The target is an acetyltransferase (GNAT) family protein.

Target sequence: MIREALPGDAPELGKLIILAMDDLAAKFVGSSDPNDAVPLFQKFAALPANQYSYENTLVYEDEEGVCGMINAYDGANLETLRTPFLDYLDKTYGFKHSPENETQSGEYYLDCISVSPRKQGKGIGKELIKAMIDHAVSRGQHTLGLLVNKENLKAEKLYAGLGFKTVEEVDFMGGRYYHMSNTELMH

Starting minibinder sequence: NVTKAHLRWYTRDVVEMFGSDGGPLSPPRQKAYDAMIESLKPLAIKYGFTAQTVEQMAAEEKAKL

The two are predicted to dock like this:
Amino acid sequence: MIREALPGDAPELGKLIILAMDDLAAKFVGSSDPNDAVPLFQKFAALPANQYSYENTLVYEDEEGVCGMINAYDGANLETLRTPFLDYLDKTYGFKHSPENETQSGEYYLDCISVSPRKQGKGIGKELIKAMIDHAVSRGQHTLGLLVNKENLKAEKLYAGLGFKTVEEVDFMGGRYYHMSNTELMH
Amino acid sequence: NVTKAHLRWYTRDVVEMFGSDGGPLSPPRQKAYDAMIESLKPLAIKYGFTAQTVEQMAAEEKAKL
Repeated sequence: MIREALPGDAPELGKLIILAMDDLAAKFVGSSDPNDAVPLFQKFAALPANQYSYENTLVYEDEEGVCGMINAYDGANLETLRTPFLDYLDKTYGFKHSPENETQSGEYYLDCISVSPRKQGKGIGKELIKAMIDHAVSRGQHTLGLLVNKENLKAEKLYAGLGFKTVEEVDFMGGRYYHMSNTELMH
Repeated sequence: NVTKAHLRWYTRDVVEMFGSDGGPLSPPRQKAYDAMIESLKPLAIKYGFTAQTVEQMAAEEKAKL
């Protein structure tokens, strides 16, 4: 069952976000271990008005609990949404670098999607993407965008099968990504 | 489901994030704090509380710092 997240989902959201971000998450806390960033993302998932907030998140929940998530927000709001996060990183970890813009005005940006390893291979990721497309359409959005690491062929193939097309290649936080866009938000 | 106790916990998390400054917030941080408090109000209303409930909880949690 897919539902909107609540702040109480943050313990599981933080773990799920780390599965998707992996080494990128570790960079924010100055560590070589992505798991060191779990408390950081649990904190921000529980707070409103930021990139990783429950406000921007749908969860997949079954009888065993939350096992999947998808996070998206209006790309026009990137600076407003990331400012509290980057300010906290500076104060707490001395992270002073300003990341590249991962998104822009004119798209609803799918920032993160993650499915628990115990539930992978069951089509949950596809269901979450379809639910977020429906959510974005209901809010008047006409274009969805995302970044997928060029090395992640499985994810790229999944997005292509759902109508996303590569529109450019970009560098972000030391990685190489396809910027994929879906302008045909049809069933 | 969101109870009154849950709403107080969520409000406390916002207050504590900004409470480590130990004094008046700079204008940018005050703006961020205000935005976060305002974002809790639709959640509160959805579950049968009010915007004033959030303001009162925020004031009470701030007084504990």

All structures and binding effects described here are computed, not measured, and may be mistaken.

## Step 1: Y10W

The starting design is the first template. Its Y10, in helix 1, rests against the target's P7 and is replaced by tryptophan. Predicted binding to the target, given Y10W, drops. The model finds no reliable placement for the variant, so its contacts cannot be read. One possibility is that the bulkier indole does not fit where a single ring does. The template is unchanged.

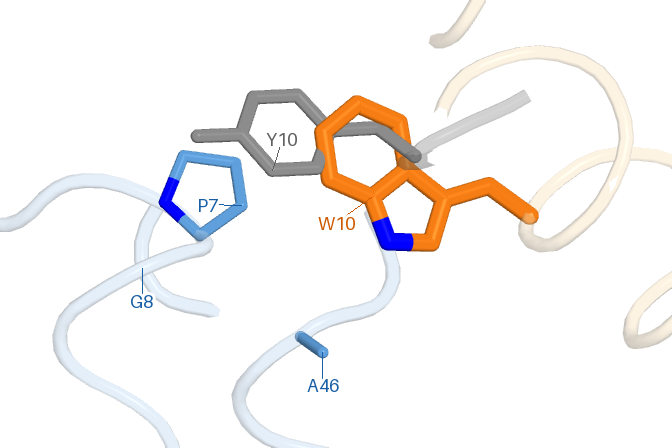
Y10W with target residues P7, G8 and A46, showing the old side chain in gray, the new one in orange and the target's residues in blue. Each close-up shows one of several predicted models, with close polar atoms joined by dashes; the text counts only contacts that most of the models share.

## Step 2: S39G

The binder's S39, in helix 2, lies against the target's loop residue P48, and glycine removes its side chain. The prediction for S39G is that binding goes up sharply.

G39 only grazes target residues P48, Y54 and E55, but the interface shifts around it. The binder's M17 gains contact with the target's Y88, F18 with P84, and A32 with T83. Meanwhile, the binder's V14 and M36 lose the target's P48, and K46 loses its salt bridge to the target's E4. Glycine usually costs helix stability, but here the room it frees probably lets the binder settle against the target's helix running through T83 and Y88. S39G enters the template.

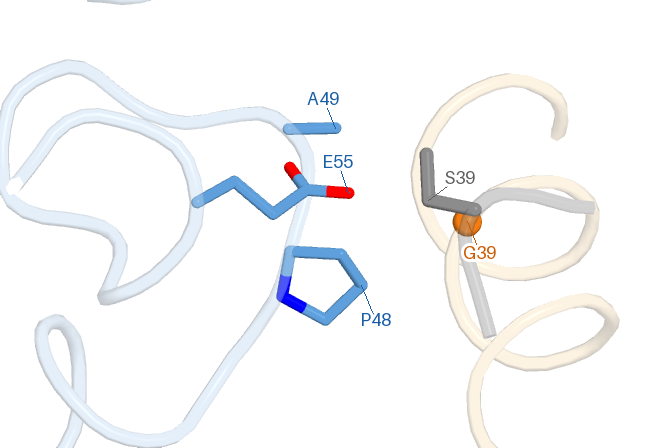
S39G with target residues P48, A49 and E55.

## Step 3: K46F

Further along helix 2, the binder's K46 now only brushes the target's L6. It is exchanged for phenylalanine. The K46F form of the binder is predicted to grip the target less tightly. F46 makes no lasting contact, and so small a change in contacts does not explain the decline. An exposed hydrophobic ring may simply suit this site less well than a charged lysine. The template keeps K46.

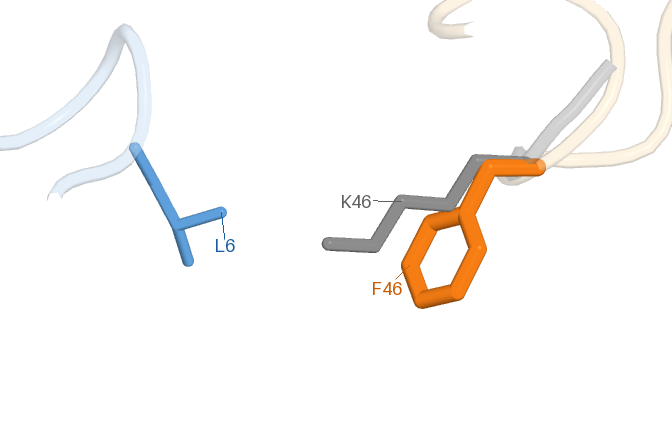
K46F with target residue L6.

## Step 4: M17E

The binder's M17, in helix 1, sits against the target's aromatic F44 and Y88. Glutamate puts a negative charge in its place. With M17E, computed binding drops steeply. No dependable model of the complex emerges. A carboxylate is costly to strip of water, and these rings offer little in compensation, which suggests that the site needs a nonpolar side chain. The substitution is discarded.

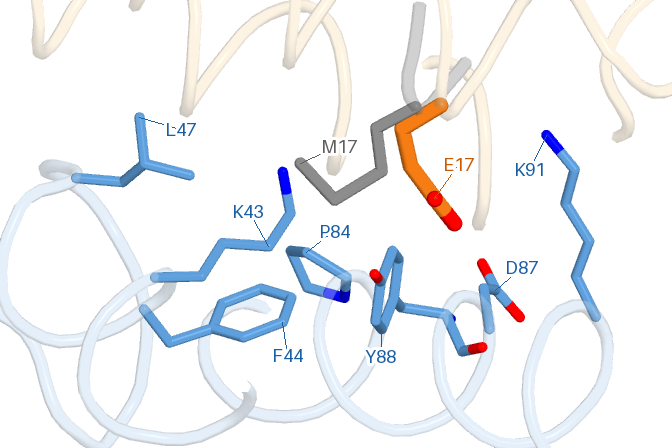
M17E with target residues including K43, F44, P84 and Y88.

## Step 5: G39Y

The binder's G39, in faint contact with the target's P48, Y54 and E55, is changed to tyrosine. Under G39Y, predicted binding goes down by a wide margin. The variant cannot be placed on the target with confidence. If even serine is a hindrance here, a large ring probably prevents helix 2 from approaching the target's loops. Glycine stays.

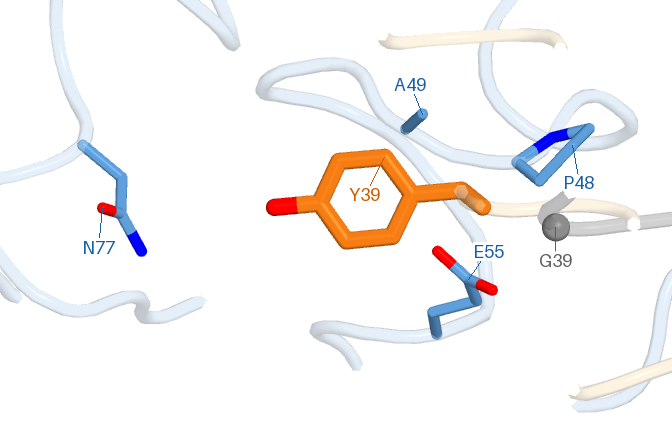
G39Y with target residues P48, A49, E55 and N77.

## Step 6: Y10F

Phenylalanine removes the hydroxyl from the binder's Y10, which still leans on the target's P7. The Y10F form is expected to grip the target about as tightly as the template. F10 preserves the contact with P7. Aromatic rings stack well against proline, and the ring, more than the hydroxyl, appears to be what matters. The template retains Y10.

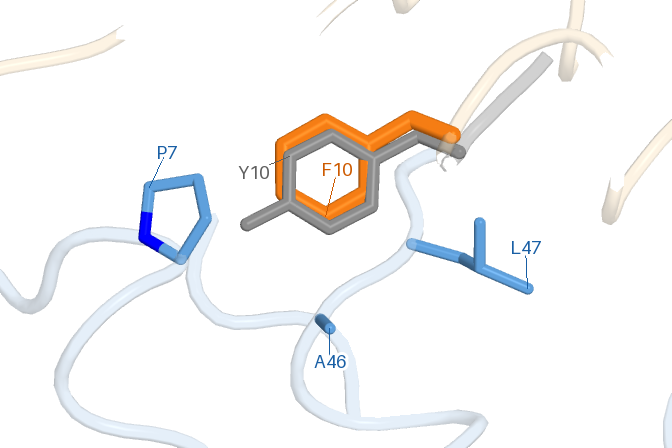
Y10F with target residues P7, A46 and L47.

## Step 7: P42R

The binder's P42 lies in helix 2 and has no persistent contact with the target. It is replaced by arginine. Predicted binding, given P42R, rises substantially.

R42 forms a salt bridge with the target's E55, its long, positively charged side chain reaching an acidic loop residue that proline leaves unused. Arginine also restores the backbone NH that proline lacks, which may steady the helix. This single substitution cannot separate the two effects. P42R joins S39G in the template.

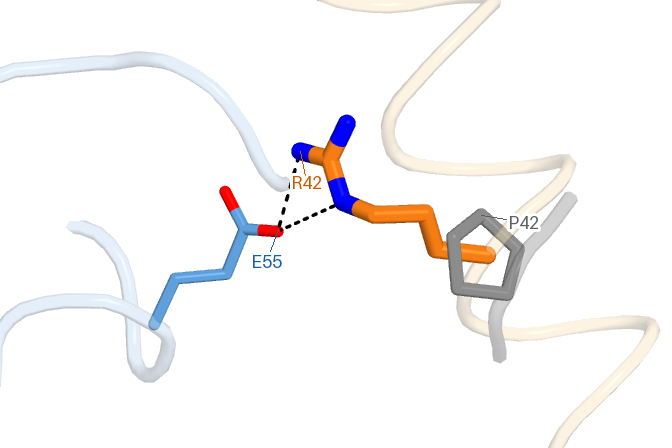
P42R with target residue E55.

## Step 8: M17I

In the updated template, the binder's M17 touches the target's K43, F44 and Y88, while its backbone hydrogen-bonds to K91. Isoleucine is substituted. For M17I, the model indicates that binding goes up.

I17 keeps F44 and the backbone hydrogen bond, gives up K43 and Y88, and picks up the target's P84. Its branched, less flexible side chain may fit the nonpolar surface of F44 and P84 more snugly and lose less freedom on binding. This agrees with the poor prediction for glutamate at the same position. M17I is carried forward.

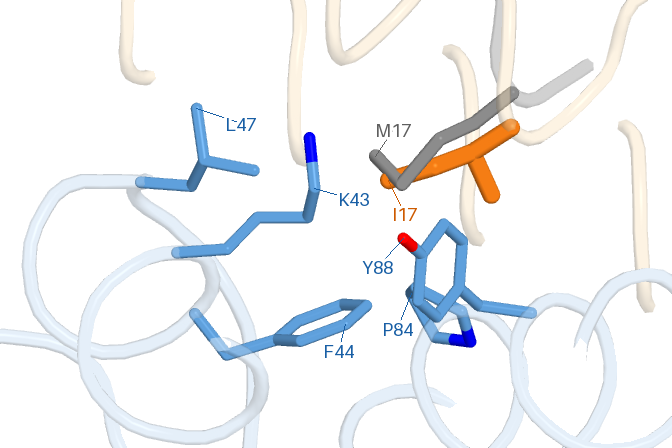
M17I with target residues K43, F44, L47, P84 and Y88.

## Step 9: A32Y

The binder's A32, in helix 2, nestles against the target's T83 and P84 and is enlarged to tyrosine. The A32Y form is modelled as holding the target less tightly. Y32 touches the target's T80 and T83 but no longer P84. Elsewhere, the binder's I17 also loses P84, and M36 loses the target's L47. The ring seems to act as a wedge, disturbing neighbouring contacts that a methyl group permits. Alanine remains in the template.

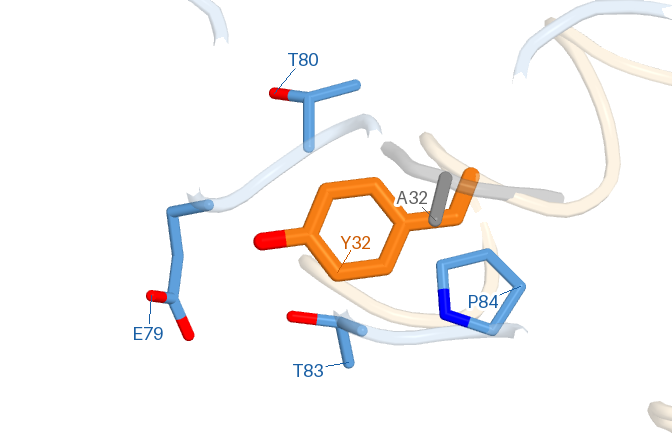
A32Y with target residues E79, T80, T83 and P84.

## Step 10: G39P

The binder's G39, still just within reach of the target's P48, Y54 and E55, becomes proline. Given G39P, computed binding falls heavily.

P39 presses against the target's P48, and the binder's D13 and V14 gain contacts with the target's K43 and L47, respectively. However, the binder's Y10 and M36 both lose L47, and A32 loses T83. Proline probably crowds the site and may also distort helix 2. Serine, tyrosine and proline all fare worse than glycine, which points to a shortage of space. G39 is kept.

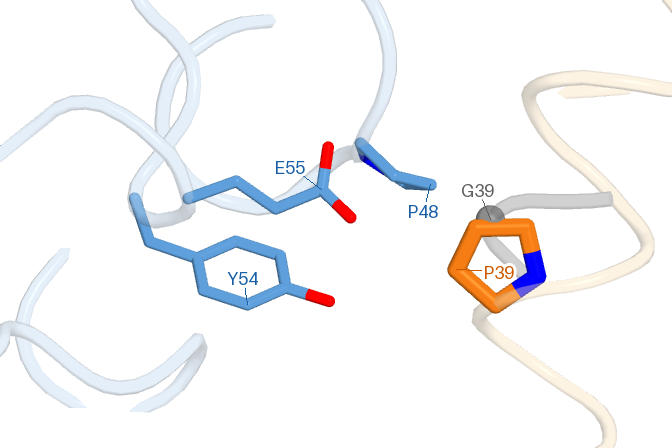
G39P with target residues P48, Y54 and E55.

## Step 11: Y10F

The change from tyrosine to phenylalanine recurs in the present template, where the binder's Y10 contacts both P7 and L47 of the target. The prediction for Y10F is that binding stays put. F10 holds both contacts and adds the target's A46, without evident benefit. The hydroxyl again looks dispensable on this nonpolar patch, and the template continues with tyrosine.

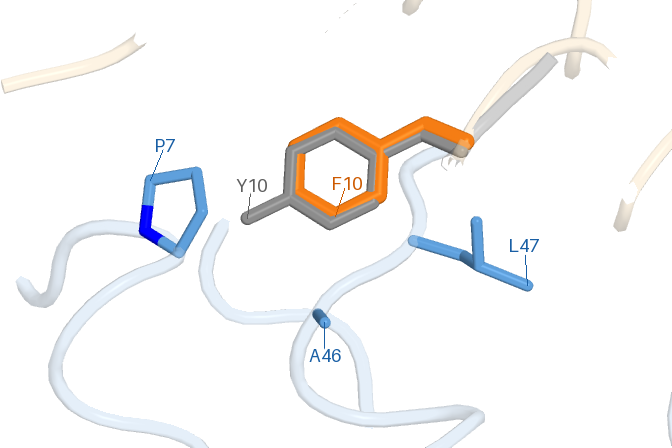
Y10F with target residues P7, A46 and L47.

## Step 12: L43F

The binder's L43, in helix 2, also lies against the target's P7, and is replaced by phenylalanine. The L43F form is predicted to have a looser grip on the target. F43 still touches P7, and the binder's I17 gains the target's K43, so the contacts do not account for the loss. The rigid ring may fit this space less comfortably than leucine. L43 stays.

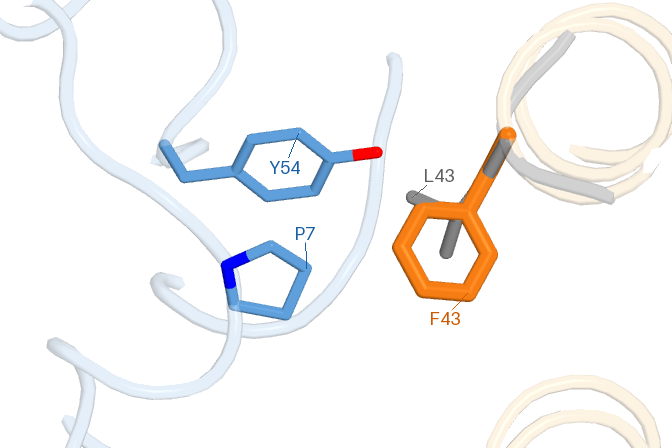
L43F with target residues P7 and Y54.

## Step 13: M36F

The binder's M36, in helix 2, spans the target's L47, A49 and P84. Phenylalanine takes its place. With M36F, predicted binding drops markedly.

F36 retains these partners and adds the target's N50, while the binder's V14 gains L47 and I17 gains Y88. Yet I17 loses the target's P84 and A32 loses T83, a disturbance resembling that seen with A32Y. Methionine can probably bend to fit between the target's loop and helix, whereas a ring forces the binder to shift. New contacts evidently need not mean a better fit, and the template keeps M36.

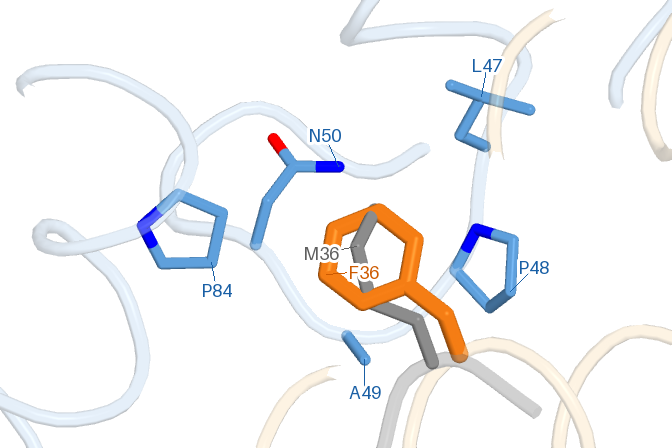
M36F with target residues L47, P48, A49, N50 and P84.

## Step 14: Y47N

The binder's Y47, in helix 2, makes only glancing contact with the target's L6. It is changed to the smaller, polar asparagine. Under Y47N, expected binding is essentially unchanged. N47 has no stable partner on the target, suggesting that the tyrosine contributes little at this edge of the interface. The substitution is not adopted.

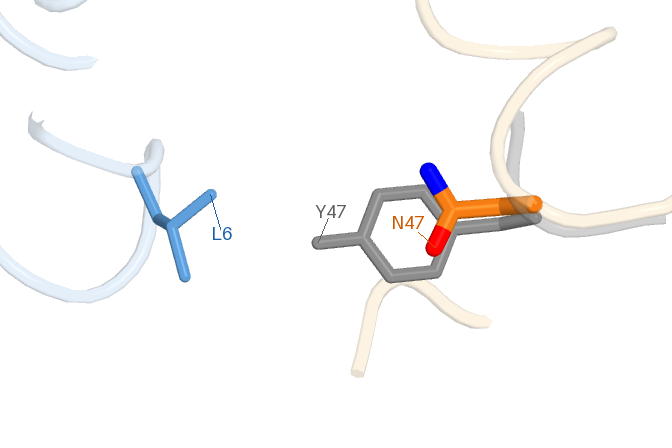
Y47N with target residue L6.

## Step 15: E16Y

In helix 1, the binder's E16 skims the target's K91 and is exchanged for tyrosine. The E16Y form is computed to hold the target about as firmly as the template. Y16 lies against the target's Y88 and K91 and makes a backbone hydrogen bond to K91, while the binder's I17 regains Y88. These additions bring no clear gain, perhaps because they are exposed or are offset by losing a negative charge near lysine. E16 is retained.

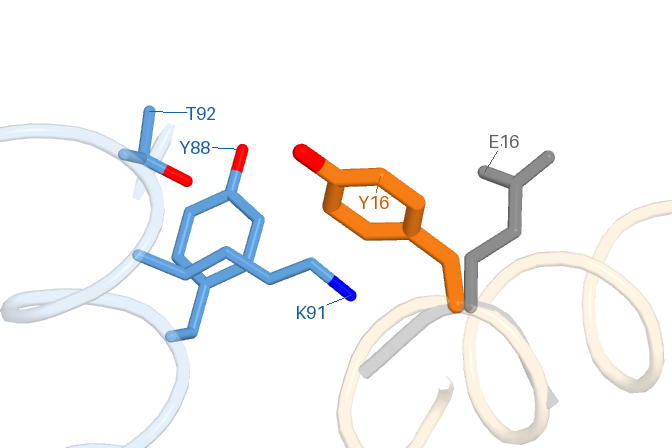
E16Y with target residues Y88, K91 and T92.

## Step 16: G19A

The binder's G19, in the loop after helix 1, lightly touches the target's K91. Alanine adds a methyl group. Predicted binding, given G19A, stays level. The backbone of A19 hydrogen-bonds to K91, but such a bond to a flexible lysine may do little more than replace one to water. The template is left as it is.

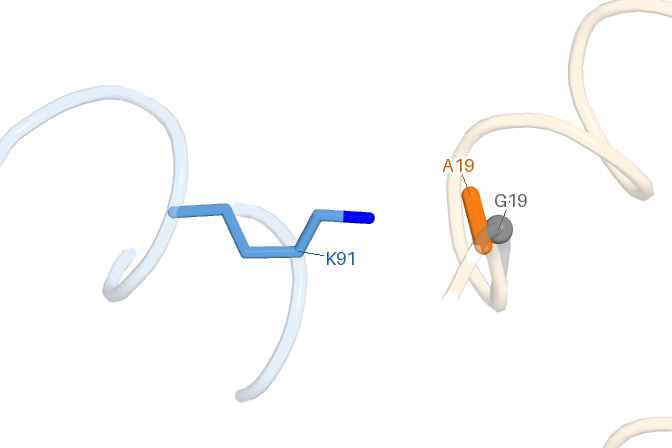
G19A with target residue K91.

## Step 17: V2L

Near the binder's N-terminus, the loop residue V2 has marginal contact with the target's P7 and is lengthened to leucine. For V2L, modelled binding holds steady. L2 finds no consistent contact, so this end of the chain probably plays little part in the interface. The template keeps V2.

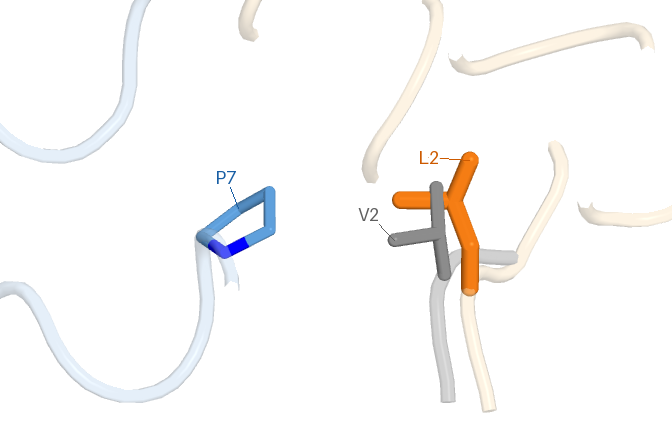
V2L with target residue P7.

## The resulting design and the target's preferences

The best design carries S39G, P42R and M17I. It is predicted to bind far better than the starting design, and its interface is modelled with confidence.

Final sequence: NVTKAHLRWYTRDVVEIFGSDGGPLSPPRQKAYDAMIEGLKRLAIKYGFTAQTVEQMAAEEKAKL

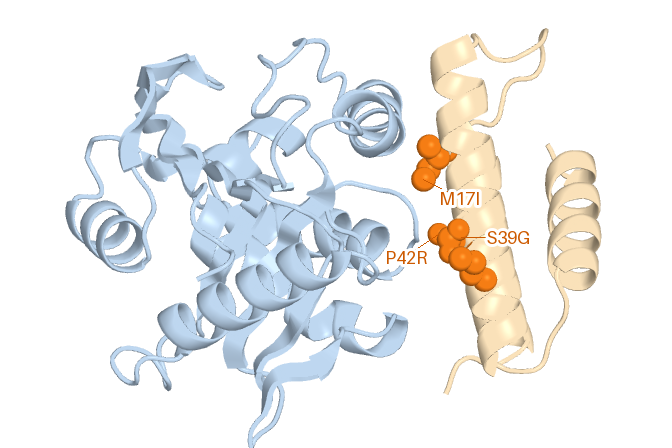
The whole final complex, with the target in pale blue, the binder in pale orange and the side chains that differ from the start as orange spheres.

The predictions favor a close-fitting, largely nonpolar surface over the target's P7, F44, L47, P48, A49, T83 and P84. On binder helix 1, this means tyrosine or phenylalanine at position 10, facing P7 and L47, and a hydrophobic residue at 17, preferably isoleucine, facing F44 and P84. On helix 2, they favor a small alanine at 32, a flexible methionine at 36, glycine at 39 and leucine at 43. The binder's F18 and L40 complete this surface against P84 and P48, although neither is varied here.

Charged residues supplement the nonpolar contacts. Arginine at binder position 42, paired with the target's E55, is strongly favored over proline. The final model also has salt bridges from the binder's D13 to the target's K43 and from R29 to D87, whose individual contributions are untested.

The predictions disfavor tryptophan at binder position 10, a negative charge at 17, every side chain tried at 39, and aromatic replacements at 32, 36, 43 and 46. The substitutions at 2, 16, 19 and 47 make little computed difference. Overall, they favor side chains that let both binder helices sit close to the target over bulkier ones that merely reach more of it.